Mutating a minibinder against NADH-quinone oxidoreductase subunit C

The target is bacterial NADH-quinone oxidoreductase subunit C.

Target sequence: MTDPVEAQAIFDTLKGKFGDAVVELQSEGFSPAFIVVAPAAVNGIARFLKDDPALSFDSLMSLSGVDYKDRLAVAYHLHSMKLRHAIGMKAFLPSEAPSLPTVDDVWPAANFQEREAYDLFGIGFEGSKDLRRILLPEDWEGHPLRKDYKYPDFYHGIKV

Starting binder: MSLFEFLKELKKESPYLFLSAAALIFERKLEFTTDEKVKEKKVKELKQAFKKVIKKVEKDGISDPKGYAKVIIEFLKEVRKIMKEQ

Backbone model:
Amino acid sequence: MTDPVEAQAIFDTLKGKFGDAVVELQSEGFSPAFIVVAPAAVNGIARFLKDDPALSFDSLMSLSGVDYKDRLAVAYHLHSMKLRHAIGMKAFLPSEAPSLPTVDDVWPAANFQEREAYDLFGIGFEGSKDLRRILLPEDWEGHPLRKDYKYPDFYHGIKV
Amino acid sequence: MSLFEFLKELKKESPYLFLSAAALIFERKLEFTTDEKVKEKKVKELKQAFKKVIKKVEKDGISDPKGYAKVIIEFLKEVRKIMKEQ
């Protein structure tokens, strides 16, 4: 478990290394806290979080698309089995043509979960090989967990 | 075999296992991304939604790709409803 003091220290370390790409720390209502980063920097920050010996975030516990109505986000739940601490990382995206760099070269577990976020929210992952949907049928139209998504009445003659 | 091809075969051969795994993944995502004040309620609602879908699969079965689509969409409608409620 990572307390607010540890989250602040991690944030300060990232801020020192990556400057304005590290935007804010969101602690209220969340455990662990989320460090908000610029989408373009997500791969570099992820690599540093994993490889830096004082951080050693060797495990991606979850990667989630989130729809805040006015914008989307990708939320990353990171854990260090070695150091026994956790942190959230979050990148906000516009609702139109949302994309950011993949992190499947940092944590292999990201591959499946990025495809899930693509499938359900339409979030693109730059650098991901053959990004295709995995939950819905290949020919399904649209991304059903978007708040503005309108479900069709039928799929190939079957009421859905 | 690629990850994509493996998942296609898993959905085809064991839709119950696939749906069970999906439900557990969504539970973890809700626990992580949901405000502490409402997290327990939403996770409980997700568990109820999954139980309803599984009962339907056990009773009616999944015999083809169209049946699978109906089940997953029914489940995703419930997931989105839960996520919309704050």

All structures and binding outcomes here were computed, and none was measured.

Trial 1 combined p.Phe4Tyr, p.Leu76Arg and p.Arg80His, and was strongly disfavored by the calculation. The variant could not be placed reliably on the target. In the starting design, which served as the reference, Phe4 had rested against target Arg132, Leu76 had sat among target Leu120, Leu136, Pro144 and Leu145, and Arg80 had hydrogen-bonded to the backbone of target Arg146 and Tyr149. A charge in that greasy pocket and a shorter reach at 80 were both plausible causes.

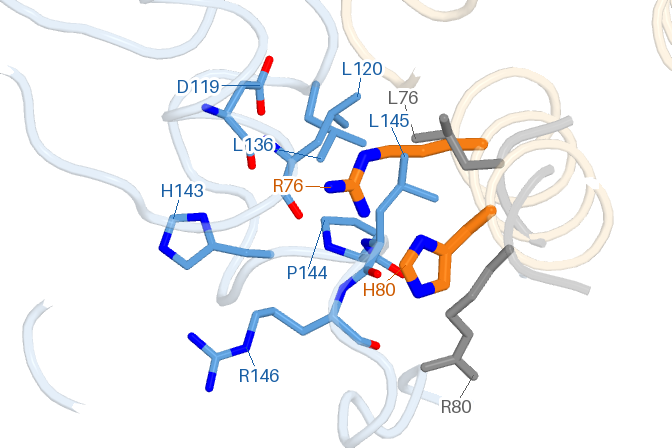
p.Arg80His and p.Leu76Arg laid onto the earlier pose near target Leu136, Pro144 and Arg146, with old side chains gray, new ones orange and target residues blue. Each close-up shows one of several predicted models, with close polar atoms joined by dashes; the text follows the consensus of the predictions, so the two can differ.

Trial 2, p.Glu36Asp with p.Ile72Arg, was predicted to be strongly deleterious. Binder residue 36 lost its backbone hydrogen bond to target Gly29. Arg72, like the isoleucine before it, only grazed the target, but it brought a charge close to nonpolar target Leu135. Either mutation could have been responsible.

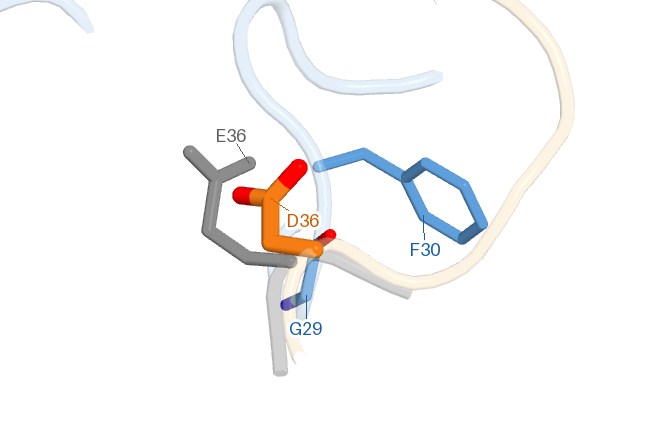
p.Glu36Asp beside target Gly29 and Phe30.

In trial 3, the calculation favored p.Ile25Met with p.Asp35Pro. Ile25, in the binder's second helix, had hardly reached target Phe112 and Glu116, whereas the longer methionine lay against both. In the following loop, Pro35 settled against target Phe30, which the aspartate had only brushed. Both added packing, so neither could take sole credit. This variant became the reference.

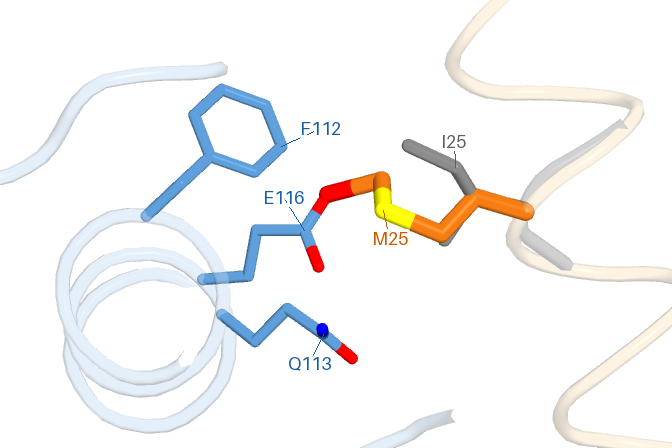
p.Ile25Met near target Phe112, Gln113 and Glu116.

Trial 4 introduced p.Leu7Ile, p.Met25Val and p.Arg80Lys, a set predicted to be deleterious. Ile7 kept the leucine's contacts with target Phe112 and Ile134. Lys80 still bonded to the target backbone, though it left target Leu145. The short Val25 lost target Phe112 and scarcely reached Glu116, suggesting that length mattered at 25.

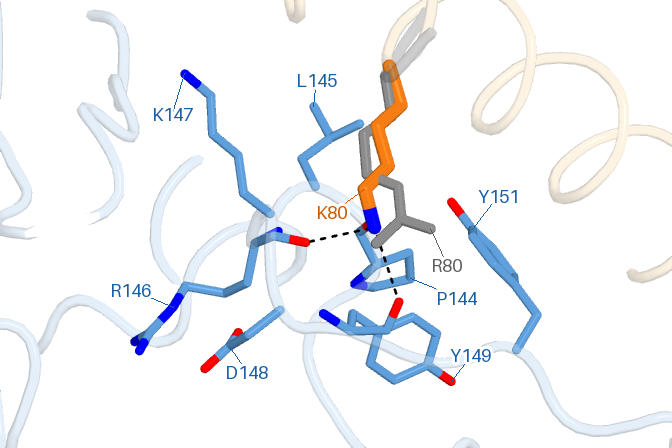
p.Arg80Lys near target Pro144, Arg146, Tyr149 and Tyr151.

For trial 5, p.Phe32Thr and p.Lys66Leu were together disfavored. The ring of binder Phe32 had covered target Phe34, Ala75, Tyr76 and His77, on the target's strands, and threonine retained only His77. Binder Leu66 gained contact with target Tyr155 but gave up the lysine's hydrogen bond to the backbone of target His156. Either loss could have contributed.

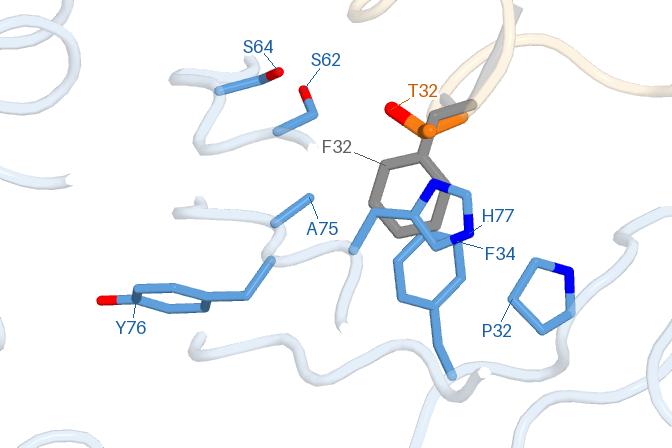
p.Phe32Thr against target Phe34, Ala75, Tyr76 and His77.

Trial 6 brought p.Phe4Leu, p.Met25Lys and p.Ala69Arg, with a strongly deleterious prediction. No dependable pose emerged, so only the old contacts offered clues. Phe4 had touched target Arg132 and Ile134, Met25 had leaned on target Phe112, and Ala69 had fitted against target Pro137 and Tyr155. Long, charged side chains may have suited the latter two sites poorly.

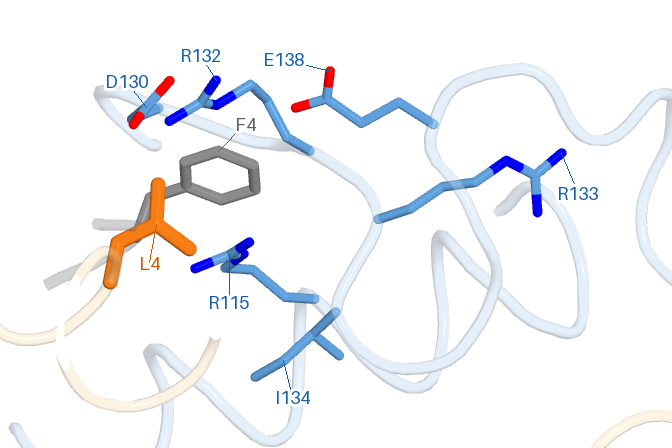
p.Phe4Leu near target Arg132 and Ile134.

Trial 7 tested p.Glu27Ala alone, and the calculation disfavored it. Neither side chain made a lasting contact with the target. Elsewhere, the salt bridge from binder Lys8 to target Glu138 disappeared, but the contacts did not clearly explain the result.

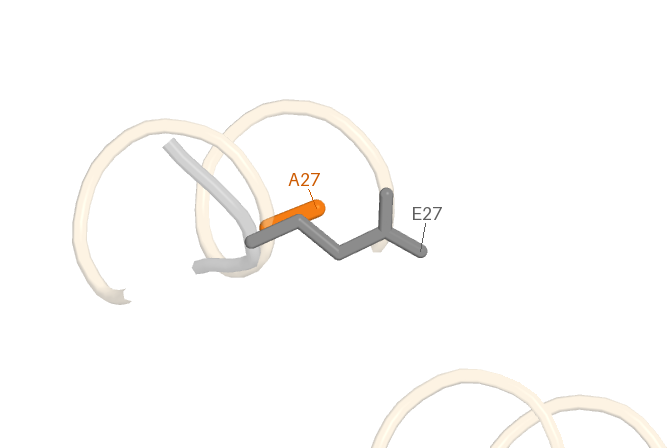
p.Glu27Ala, with no target residue close enough to be drawn.

The lone mutation of trial 8, p.Ala69Tyr, was predicted to be deleterious. In the binder's fourth helix, the tyrosine kept target Pro137 but traded Tyr155 for Leu136. Binder Phe26 and Tyr68 both lost their hold on target Leu135. Alanine probably allowed a close approach that a bulky ring disturbed.

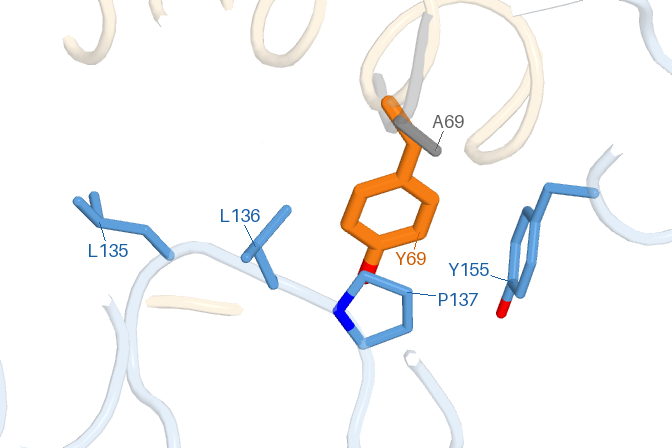
p.Ala69Tyr among target Leu135, Leu136, Pro137 and Tyr155.

In trial 9, p.Leu3Phe, p.Lys29Leu and p.Lys66Met were strongly disfavored. Binder residue 3 stayed marginal to the interface. Leu29 remained against target Ser64, losing the lysine's salt bridge to target Glu116 and its hydrogen bond to the backbone of target Leu63, with no new partner in return. Met66 added target Tyr155 but dropped the bond to target His156. The cost could not be assigned to one mutation.

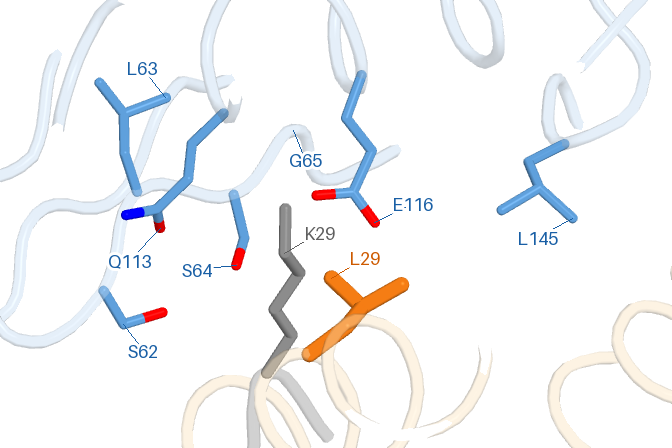
p.Lys29Leu near target Leu63, Ser64 and Glu116.

Trial 10 made p.Arg28Val, p.Phe32Tyr and p.Leu76Val, and the predicted effect was deleterious. Val28 could not replace the arginine's hydrogen bond to the backbone of target Met61. Binder Tyr32 touched target Ser62 and His77 but left Phe34, Ala75 and Tyr76, hinting that a ring bearing a hydroxyl fitted differently. The smaller binder Val76 no longer reached target Leu136 or Leu145.

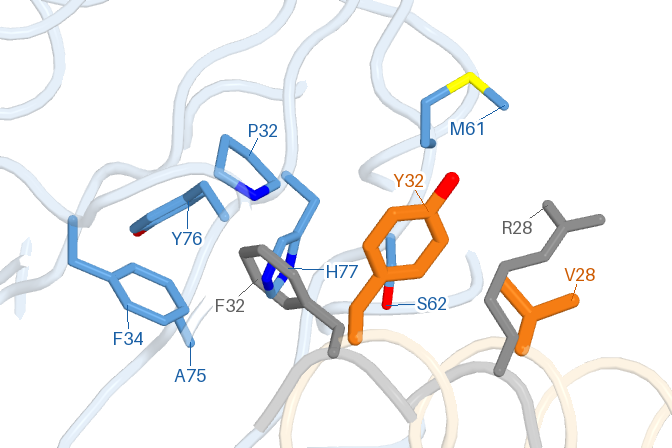
p.Phe32Tyr and p.Arg28Val near target Phe34, Met61, Ser62 and His77.

Trial 11 paired p.Phe4Glu with p.Phe32Ala and was disfavored by the calculation. Glu4 lost target Ile134 but formed salt bridges with target Arg115 and Arg132, a sensible charge match. Ala32, however, kept only target His77. The new ion pairs apparently did not make up for the lost packing.

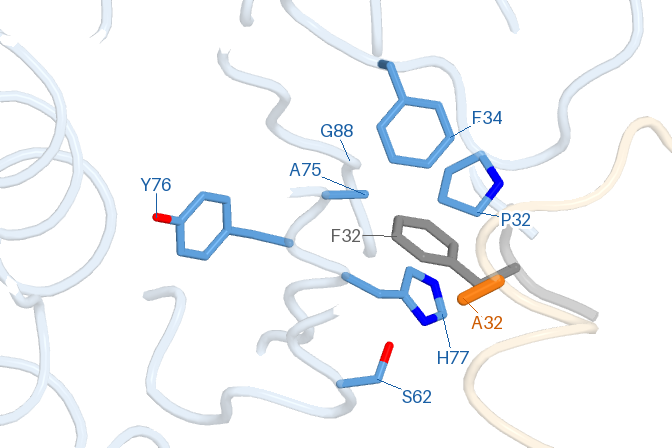
p.Phe32Ala facing target Phe34, Ala75, Tyr76 and His77.

Trial 12 combined p.Lys29Val, p.Thr34Phe and p.Glu36Asp, which were predicted to be beneficial. Val29 gave up the lysine's polar bonds, as leucine had, but found nonpolar partners in target Phe121 and Leu145. Binder Phe34 only skimmed target Phe30, much like the threonine. Asp36 kept the backbone bond to target Gly29, and added contact with target Phe30 and a hydrogen bond to the backbone of target Ser31. It had made none of these in trial 2, so its fit seemed to depend on context. All three mutations entered the reference, their individual shares unknown.

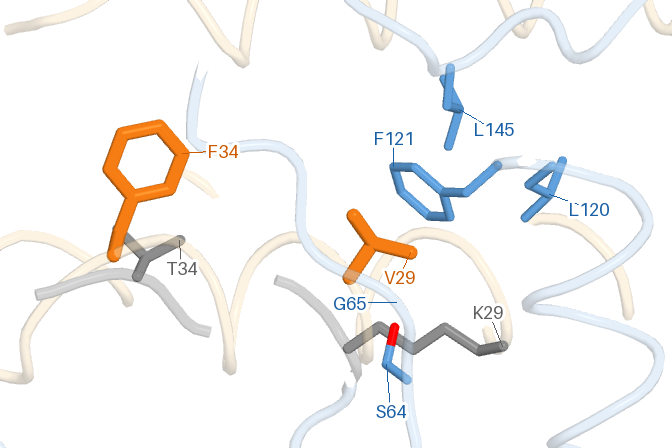
p.Lys29Val and p.Thr34Phe, with the old binder laid onto the new pose and target Ser64, Phe121 and Leu145 drawn.

In trial 13, p.Ala21Lys, p.Lys70Gln and p.Leu76Ile came out about neutral in the calculation. Binder residue 21 had no stable contact before or after. Gln70 preserved the lysine's contact with target Ile158 and its bond to the backbone of target Lys159. Ile76 held target Leu136 and Pro144 but not Leu145. The reference was unchanged.

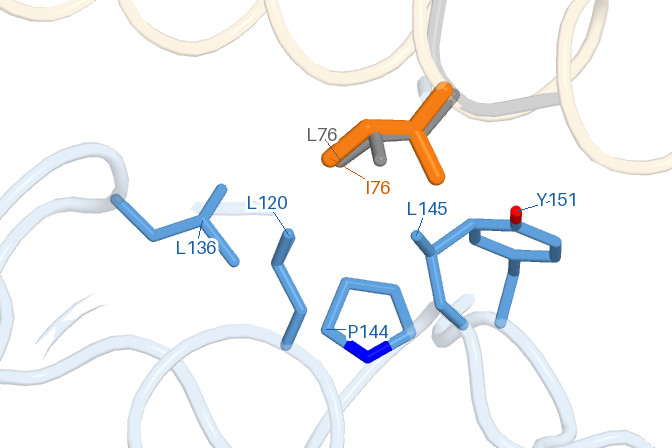
p.Leu76Ile among target Leu136, Pro144 and Leu145.

Trial 14 took p.Leu76Ile by itself, and the calculation favored it. The isoleucine kept the leucine's partners, target Leu136, Pro144 and Leu145. Nearby, binder Ile72 gained target Leu136 and binder Arg80 gained a hydrogen bond to target Tyr151. Moving the branch point without losing bulk may have seated the helix better, and the companion mutations in trial 13 had presumably offset that benefit. This became the reference.

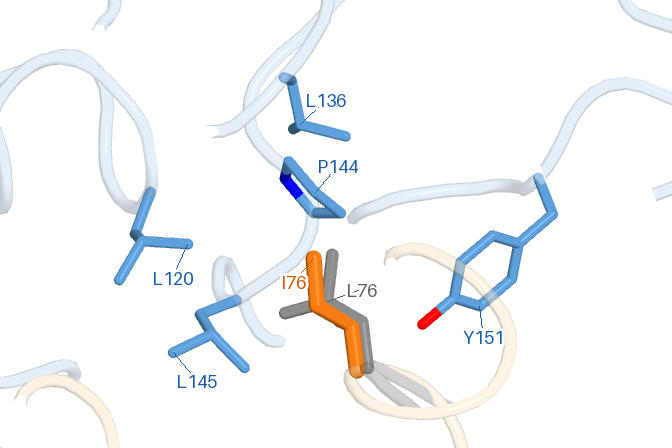
p.Leu76Ile with target Leu136, Pro144, Leu145 and Tyr151.

Trial 15, comprising p.Phe4Glu, p.Ala69Tyr and p.Ile72Arg, was predicted to be strongly deleterious. This time Glu4 found no steady partner, where phenylalanine had touched target Arg132. Tyr69 added target Ile158 to the alanine's contacts, so its bulk did not simply strip contacts away. Arg72 exchanged packing against target Leu135 and Leu136 for a hydrogen bond to the Leu135 backbone.

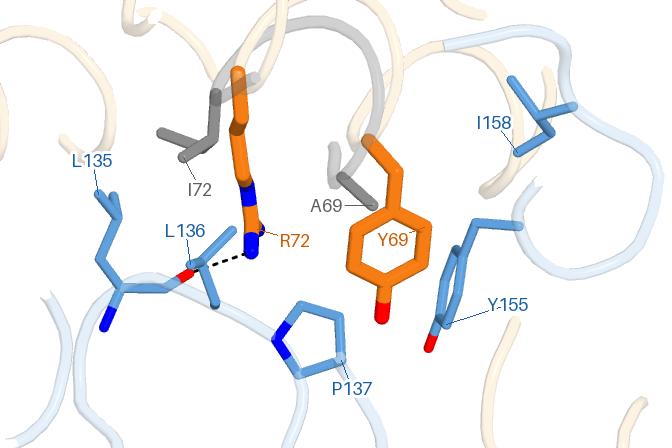
p.Ala69Tyr and p.Ile72Arg near target Leu135, Leu136, Pro137 and Tyr155.

In trial 16, the calculation strongly disfavored p.Phe32Ala with p.Ile62Leu. Binder residue 62, in a loop, had no regular target contact in either form. Binder Phe32 had by then spanned target Phe34, Ser62, Leu63, Ser64, Ala75, Tyr76 and His77, a surface that alanine could only graze. Removing the ring was the likelier cause.

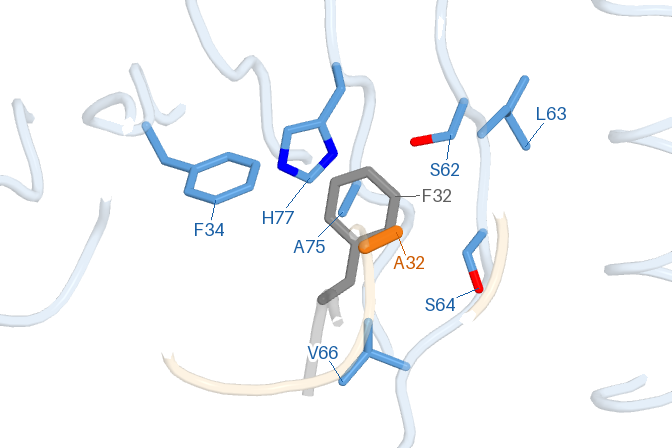
p.Phe32Ala over target Phe34, Ser62, Ser64 and His77.

Trial 17 tested p.Ile72Arg alone, which was predicted to be strongly deleterious. Arginine again replaced packing against target Leu135 and Leu136 with a bond to the target backbone. Binder Lys66 lost target His156, and binder Ala69 lost target Pro137. A long, charged side chain seemed to unsettle this part of the helix, which could also account for much of trials 2 and 15.

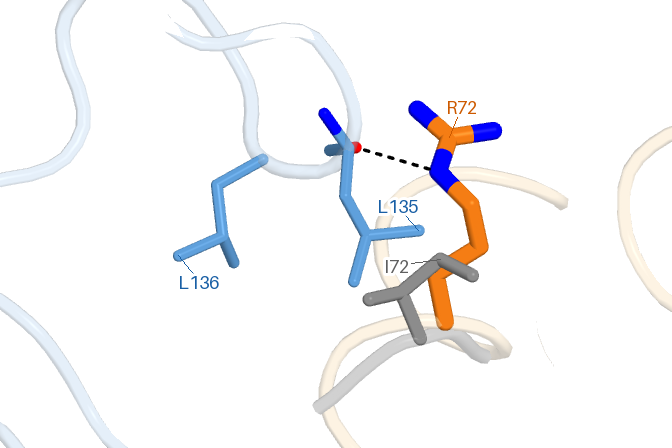
p.Ile72Arg beside target Leu135 and Leu136.

The best design overall came from trial 14 and carried p.Ile25Met, p.Lys29Val, p.Thr34Phe, p.Asp35Pro, p.Glu36Asp and p.Leu76Ile. The calculation strongly favored it over the start and modelled its interface with confidence.

Final binder: MSLFEFLKELKKESPYLFLSAAALMFERVLEFTFPDKVKEKKVKELKQAFKKVIKKVEKDGISDPKGYAKVIIEFIKEVRKIMKEQ

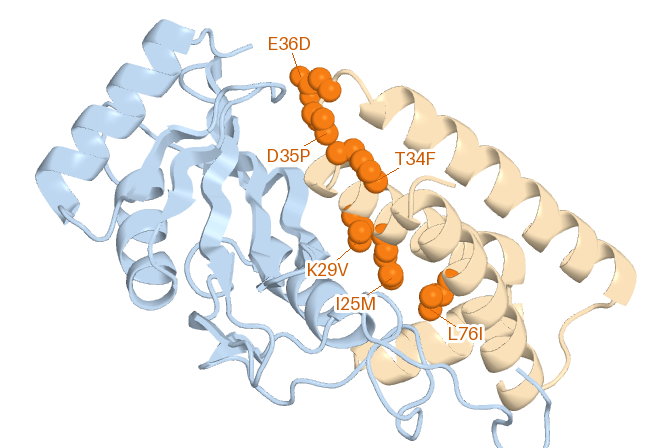
The final complex, with the target pale blue, the binder pale orange and side chains that differ from the start as orange spheres.

For this target, the predictions favored a largely nonpolar interface carried by the binder's second and fourth helices. In the second, that meant phenylalanine at 32 over the target's strands, a long uncharged side chain at 25 reaching target Phe112, and valine at 29 against target Phe121 and Leu145. In the following loop, Pro35 and Asp36 lay along target Gly29 and Phe30. These preferences all came from combined mutations and were correspondingly less certain.

In the fourth helix, single mutations supported a small residue at 69, isoleucine over arginine at 72, and isoleucine over leucine at 76, facing target residues Leu135 to Pro137, Pro144 and Leu145. The favored designs also kept Lys66 and Arg80, whose long side chains accompanied hydrogen bonds to the backbone of target loops.

The predictions argued against charge in the nonpolar patches at binder positions 25, 72 and 76, bulk at 69, and shrinking the side chains at 25, 32 or 76. They also cautioned against treating a residue without target contacts, such as binder Glu27, as free to change.